A nanobody series against Francisellaceae ribosome hibernation promoting factor

The starting design is a 120-residue nanobody that sits across two helices, and the neighboring loops and strands, of ribosome hibernation promoting factor from Francisellaceae. All structures and outcomes here are computed predictions, and none has been measured.

Target sequence: MNIQITGRHVEVTDSIKNYVNEKVGKVEHYFDNITSTKVILDVEKDHQVAEAIVTVPGSEFVAKAEDKDLYAAIDMLEDKLARQLKKHKDKMRCNHGE

Starting nanobody sequence: EVQLVESGGGVVQPGGSLRLSCAASGFTFSSYNMSWVRQAPGKGPEWVSSIPARTGSSYYADSVKGRFTISRDNSKNTLYLQMNSLRPEDTALYYCARESSTYPGKFDKSSQGTLVTVSS

The predicted pose of the binder on its target:
Amino acid sequence: MNIQITGRHVEVTDSIKNYVNEKVGKVEHYFDNITSTKVILDVEKDHQVAEAIVTVPGSEFVAKAEDKDLYAAIDMLEDKLARQLKKHKDKMRCNHGE
Amino acid sequence: EVQLVESGGGVVQPGGSLRLSCAASGFTFSSYNMSWVRQAPGKGPEWVSSIPARTGSSYYADSVKGRFTISRDNSKNTLYLQMNSLRPEDTALYYCARESSTYPGKFDKSSQGTLVTVSS
Repeated sequence: MNIQITGRHVEVTDSIKNYVNEKVGKVEHYFDNITSTKVILDVEKDHQVAEAIVTVPGSEFVAKAEDKDLYAAIDMLEDKLARQLKKHKDKMRCNHGE
Repeated sequence: EVQLVESGGGVVQPGGSLRLSCAASGFTFSSYNMSWVRQAPGKGPEWVSSIPARTGSSYYADSVKGRFTISRDNSKNTLYLQMNSLRPEDTALYYCARESSTYPGKFDKSSQGTLVTVSS
């Protein structure tokens, strides 16, 4: 999976890129047909934000997390994405049993 | 005063191992994200590995993943890098760095560096 990473008020260094790829890249464990993943990082003084837009056929999932620490915000972002994708996958399975 | 002092460099044959240490003083070590960076002769700095203070989820450059292990001991204010299966391309000056709390991914303090030479 190729993650598009955009930094606002922050340079996306190799260390940040690798952390995002490690954490957000794990969403492939929850959903097979991800067509695009975009991550937006925004760093204000004591307010660090990680947002993701994950596209699958017929749906788009947006998650946003913030913390004083960017890496903690990215960890929370992964957790939120995983919950959304798992819920969507479970709903698809229920619809198959109609 | 903020100090980072590294040790453990040397000459080793391909396939060998080395363990680098970085002793920290003058700041609350447990509060900072810490990294190892290397610089090969004639090249720019290359980020190697980091261990965030809060998450503890160590992560690595693709070139060293599976071979290097970063760790920290907050009770000893010490950062470590275990380097296994060393290759000639790992030859570089290795230094530890404290990540800026203001500019993620940027370093505001670095050690002088210790030379690691991998050759037969």

Numbering is sequential along each chain, with no antibody scheme applied. Binder W47 and Y59 lie along the target helix bearing S15, N18 and Y19, while binder N33, P52, Y59 and E99 surround target Y71. Binder P104 rests against target V43 and L70. Binder R54, K65 and K106 form salt bridges with target D67, E22 and E11, respectively. Each step modifies the working design, the best variant so far, and is compared with it.

Step 1 makes the change Y59W, for which much tighter binding is computed. Tyrosine touches target S15, N18, Y19 and Y71 and hydrogen-bonds to Y71. Tryptophan stays against the last three and bonds instead to the S15 backbone. Its broader ring probably covers this helical surface more fully. Y59W joins the working design.

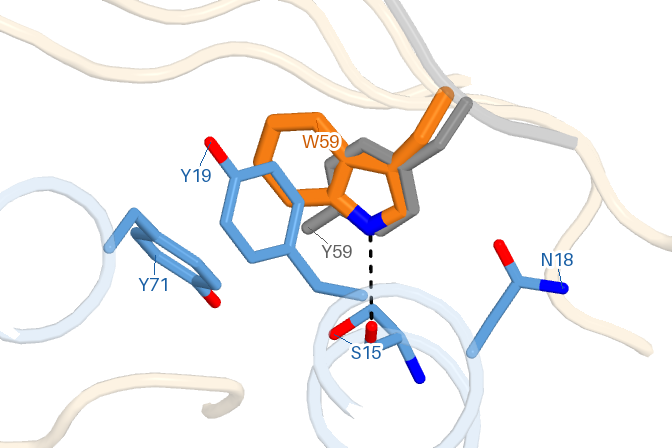
Y59W, with the old side chain in gray, the new in orange, and target S15, N18, Y19 and Y71 in blue. Dashes in these pictures mark polar contacts in a single prediction; a bond that most other predictions lack is treated as absent in the text.

In step 2, T102Y+K106H is predicted to leave the nanobody about as able to bind. Binder position 102 only grazes target V43 either way. Histidine keeps contact with target E11, replacing the salt bridge with a hydrogen bond, and binder P104 reaches target Q48. Gains and losses may balance, and neither change is kept.

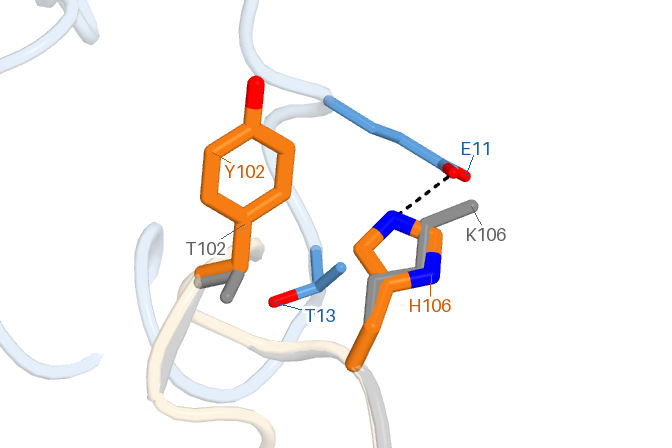
T102Y+K106H with target E11 and T13.

Step 3 swaps in W59Y+Y103K, giving a weaker predicted binder. Position 103 has no lasting target contact before or after. Tyrosine at 59 recovers its bond to target Y71 but gives up the one to the S15 backbone. Reversing step 1 is the likely cost, and the pair is dropped.

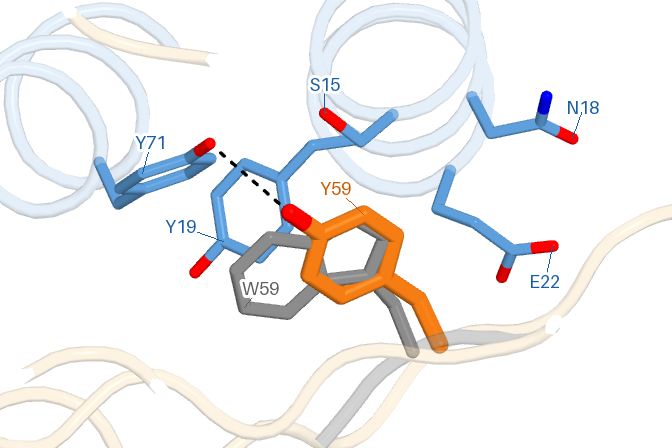
W59Y with target S15, N18, Y19, E22 and Y71.

In step 4, W59Y+G105Y is modelled as strongly unfavorable for binding. The variant cannot be placed reliably on the target, so its contacts are unknown. Binder G105 lies close to target T13, S15, I16 and Y71, where a ring may not fit, but tryptophan is lost at the same time.

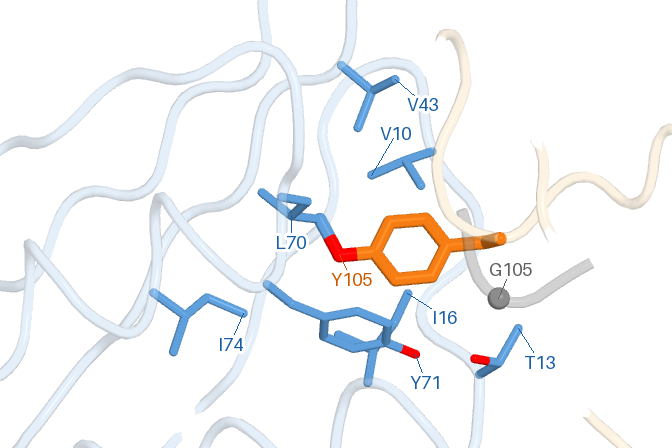
G105Y with target V10, T13, I16, V43, L70, Y71 and I74.

After W59Y+K106V in step 5, predicted binding is greatly reduced. Again no dependable binding arrangement emerges. The pair removes both the tryptophan and the lysine that pairs with target E11, and this step cannot apportion the loss.

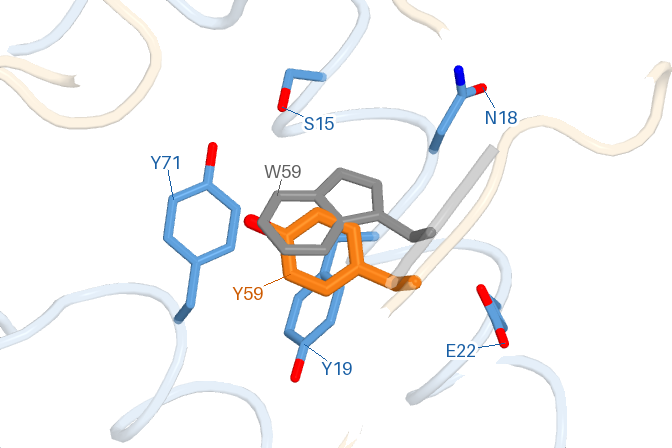
W59Y beside target S15, N18, Y19, E22 and Y71.

For W59Q+E99V, step 6, far weaker binding is computed. Both original side chains touch target Y71, and binder E99 hydrogen-bonds to it. Stripping away these neighbors may undermine the site, although the new complex is too uncertain to interpret.

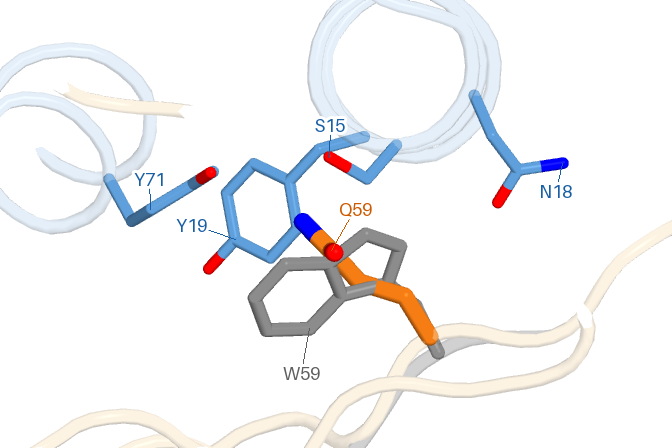
W59Q, laid onto the earlier design's pose, with target S15, N18, Y19 and Y71.

In step 7, K106V alone is expected to leave the nanobody much less able to bind. No reliable placement is found, even with binder W59 present. Short, nonpolar valine can offer target E11 neither a charge nor a hydrogen bond, which suggests that this pairing matters. The working design still carries only Y59W.

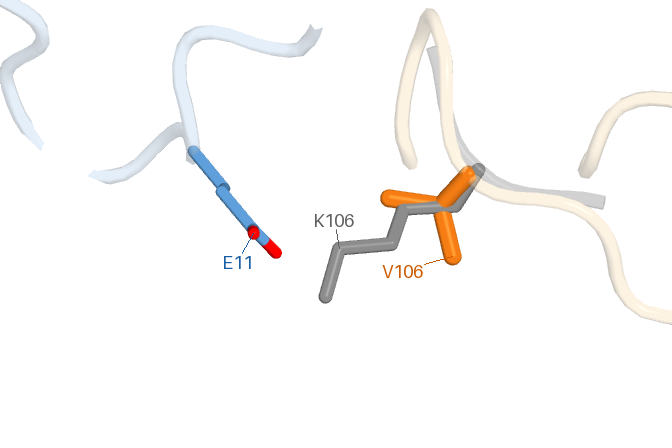
K106V with target E11.

With W59H+G105S swapped in at step 8, the nanobody is predicted to bind much like the working design. Histidine retains tryptophan's partners and adds a hydrogen bond to target S15. Serine bonds to target T13 and touches I16. Further bonds form to target Y19, K23 and Q48, but binder E99 loses target Y71. A small residue at 105 thus seems tolerable in this combination. The pair is not adopted.

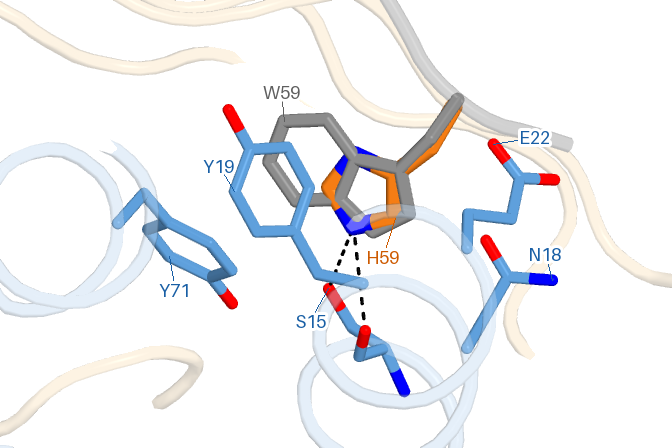
W59H with target S15, N18, Y19, E22 and Y71.

In step 9, N33M+S58T is modelled as unfavorable for binding. Asparagine lightly brushes target D69 and Y71, whereas methionine settles against Y71. Binder position 58 stays off the target. The added contact does not explain the decline, and both changes are discarded.

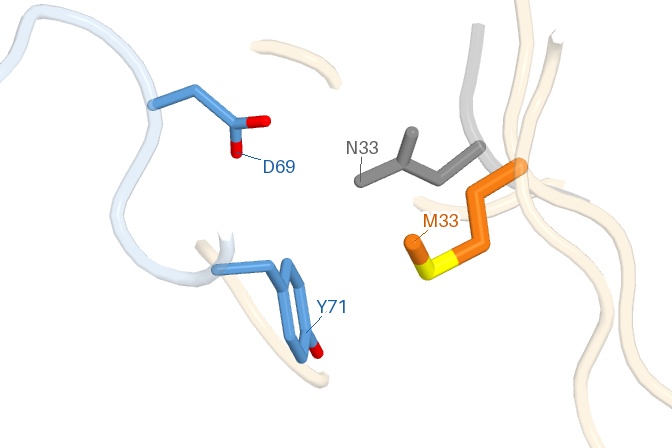
N33M with target D69 and Y71.

After K106Y in step 10, predicted binding falls sharply. Tyrosine hydrogen-bonds to target E11 but loses lysine's salt bridge and close packing, and the binder Y60 backbone loses a bond to target N18. A hydrogen bond alone appears insufficient here; histidine in step 2 also lies against E11. Lysine stays.

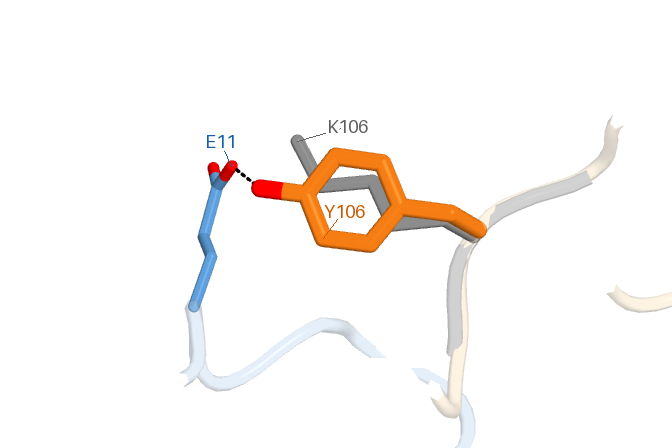
K106Y with target E11.

For S50T+P52L, step 11, tighter binding is computed. Position 50 only skims target S15 in either form. Proline has no persistent target contact in the Y59W design, whereas leucine reaches target Y19 and Y71. Binder R54 also gains contact with target A72 and a salt bridge to D75. Nonpolar packing against the two tyrosines is a plausible benefit, though neither change is tested alone. Both enter the working design.

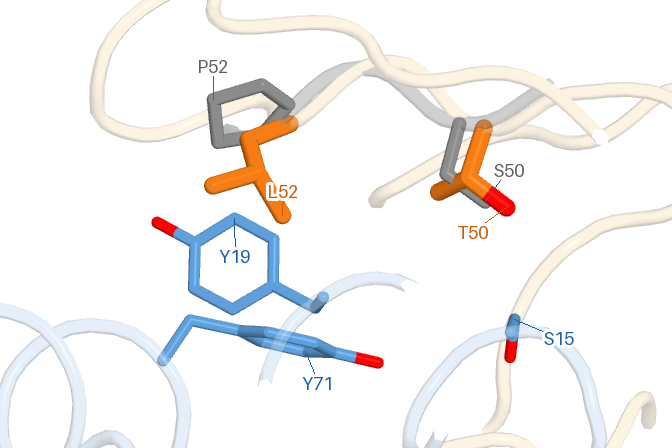
S50T+P52L with target S15, Y19 and Y71.

In step 12, N33S is expected to leave the nanobody less able to bind. The shorter serine loses asparagine's faint contact with target Y71. Together with step 9, this hints that asparagine's particular size and polarity suit the position, and it is retained.

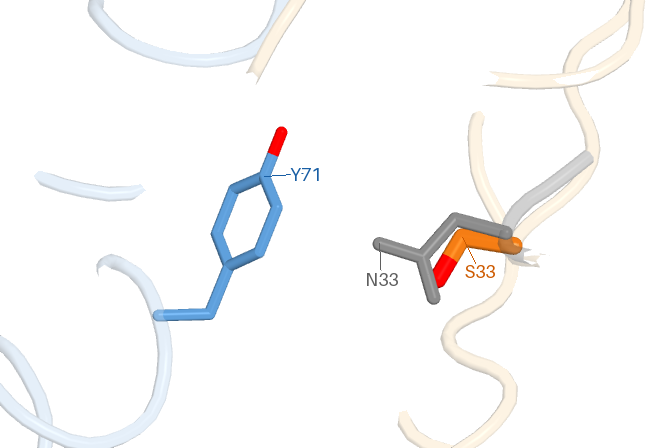
N33S with target Y71.

Step 13 swaps in L52I+K106E and yields a weaker predicted binder. Isoleucine still meets target Y19 and Y71, but glutamate replaces the salt bridge with a negative charge beside target E11. Repulsion is the likelier cause. The binder G105 backbone gains a bond to target T13, though why the loss is milder than with valine or tyrosine at 106 is unclear. Neither change is kept.

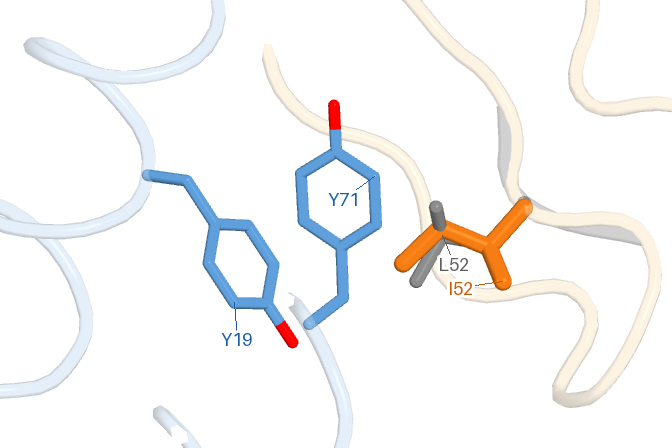
L52I with target Y19 and Y71.

In step 14, R54H+E99L is modelled as highly unfavorable for binding. Histidine still touches target A72, but trades arginine's salt bridges with target D69 and D75 for a hydrogen bond to D69. Leucine at 99 loses target Y71, and binder L52 slips off target Y19. Removing positive charge from this acidic patch may be costly, but either change could be responsible, and both are dropped.

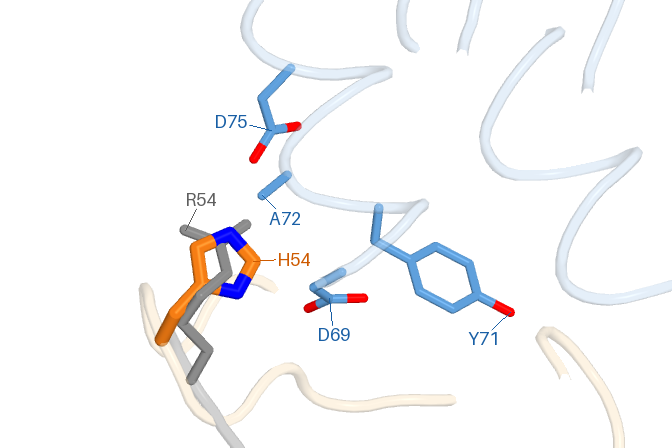
R54H with target D69, Y71, A72 and D75.

After E99D+Y103R in step 15, predicted binding improves. The shorter aspartate gives up the hydrogen bond to target Y71, and position 103 still has no regular partner. Elsewhere, binder N33 bonds to target D69 and the binder S101 backbone to target Q48. Binder R54 moves from target D69 and D75 to D67, and binder L52 leaves target Y19. The changed residues' own contacts do not explain the gain, which may reflect this rearrangement or added positive charge near an acidic surface. Both changes are carried forward.

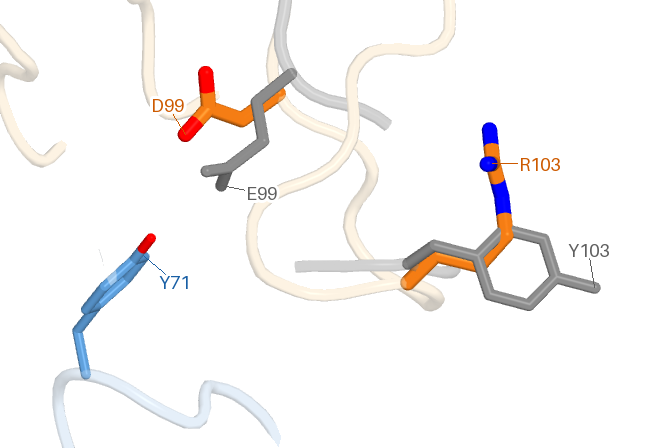
E99D+Y103R with target Y71.

For W59S+G105Q, step 16, much weaker binding is computed, and no trustworthy complex results. Serine removes the ring spanning target S15, N18, Y19 and Y71, while glutamine may crowd target T13 and I16. Their effects cannot be separated.

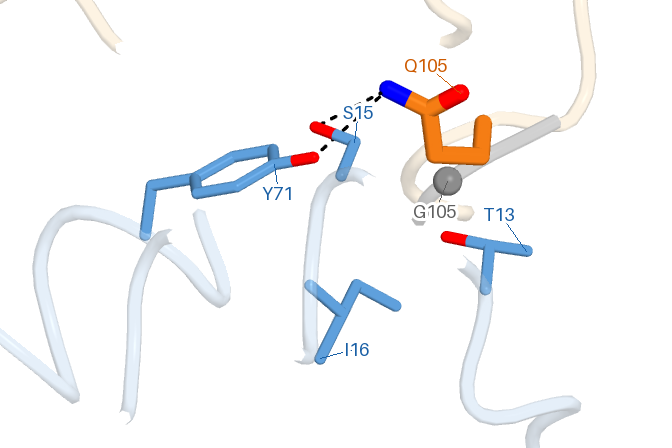
G105Q with target T13, S15, I16 and Y71.

In step 17, L52I+G105L is predicted to leave the nanobody far less able to bind, and its position on the target is unresolved. Isoleucine preserves leucine's contacts in step 13, so suspicion falls on the bulk at 105, where glycine sits close to target T13 and I16.

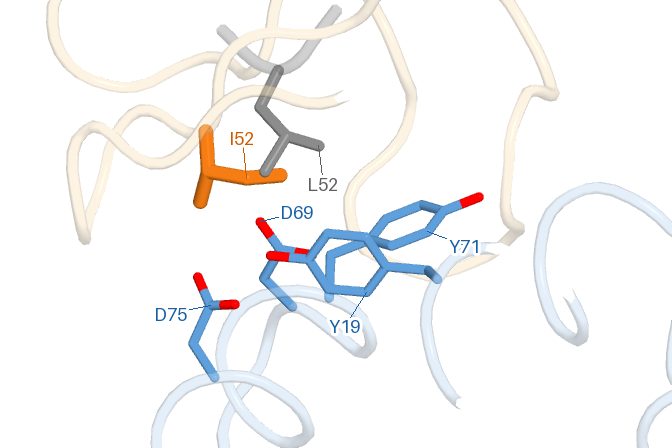
L52I with target Y19, D69, Y71 and D75.

The best design overall is that of step 15, carrying S50T+P52L+Y59W+E99D+Y103R. Its interface is confidently modelled, and its predicted binding is far better than that of the start.

Final nanobody sequence: EVQLVESGGGVVQPGGSLRLSCAASGFTFSSYNMSWVRQAPGKGPEWVSTILARTGSSWYADSVKGRFTISRDNSKNTLYLQMNSLRPEDTALYYCARDSSTRPGKFDKSSQGTLVTVSS

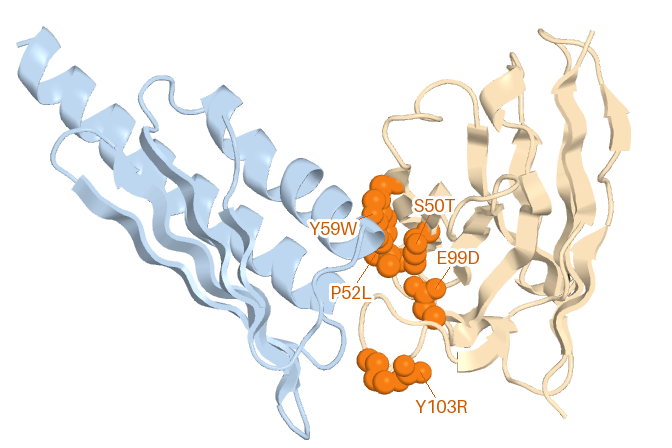
The final complex, with the target in pale blue, the binder in pale orange and side chains that differ from the start as orange spheres.

Against this target, the predictions most clearly favor tryptophan at binder position 59, covering target S15, N18, Y19 and Y71, and lysine at 106, paired with target E11. Histidine is tolerated at either position, though tested only alongside another change. Paired changes support an aliphatic side chain at 52 against target Y71, accompanied by binder T50, and arginine at 54 facing the target's aspartates. They also favor binder D99 together with R103. Asparagine is preferred at 33, near target D69. Binder W47 and P104 supply further packing but are never varied. The predictions disfavor valine, tyrosine or glutamate at 106. On the evidence of combined changes, they also argue against serine or glutamine at 59, nonpolar residues at 99, and anything bulky at 105.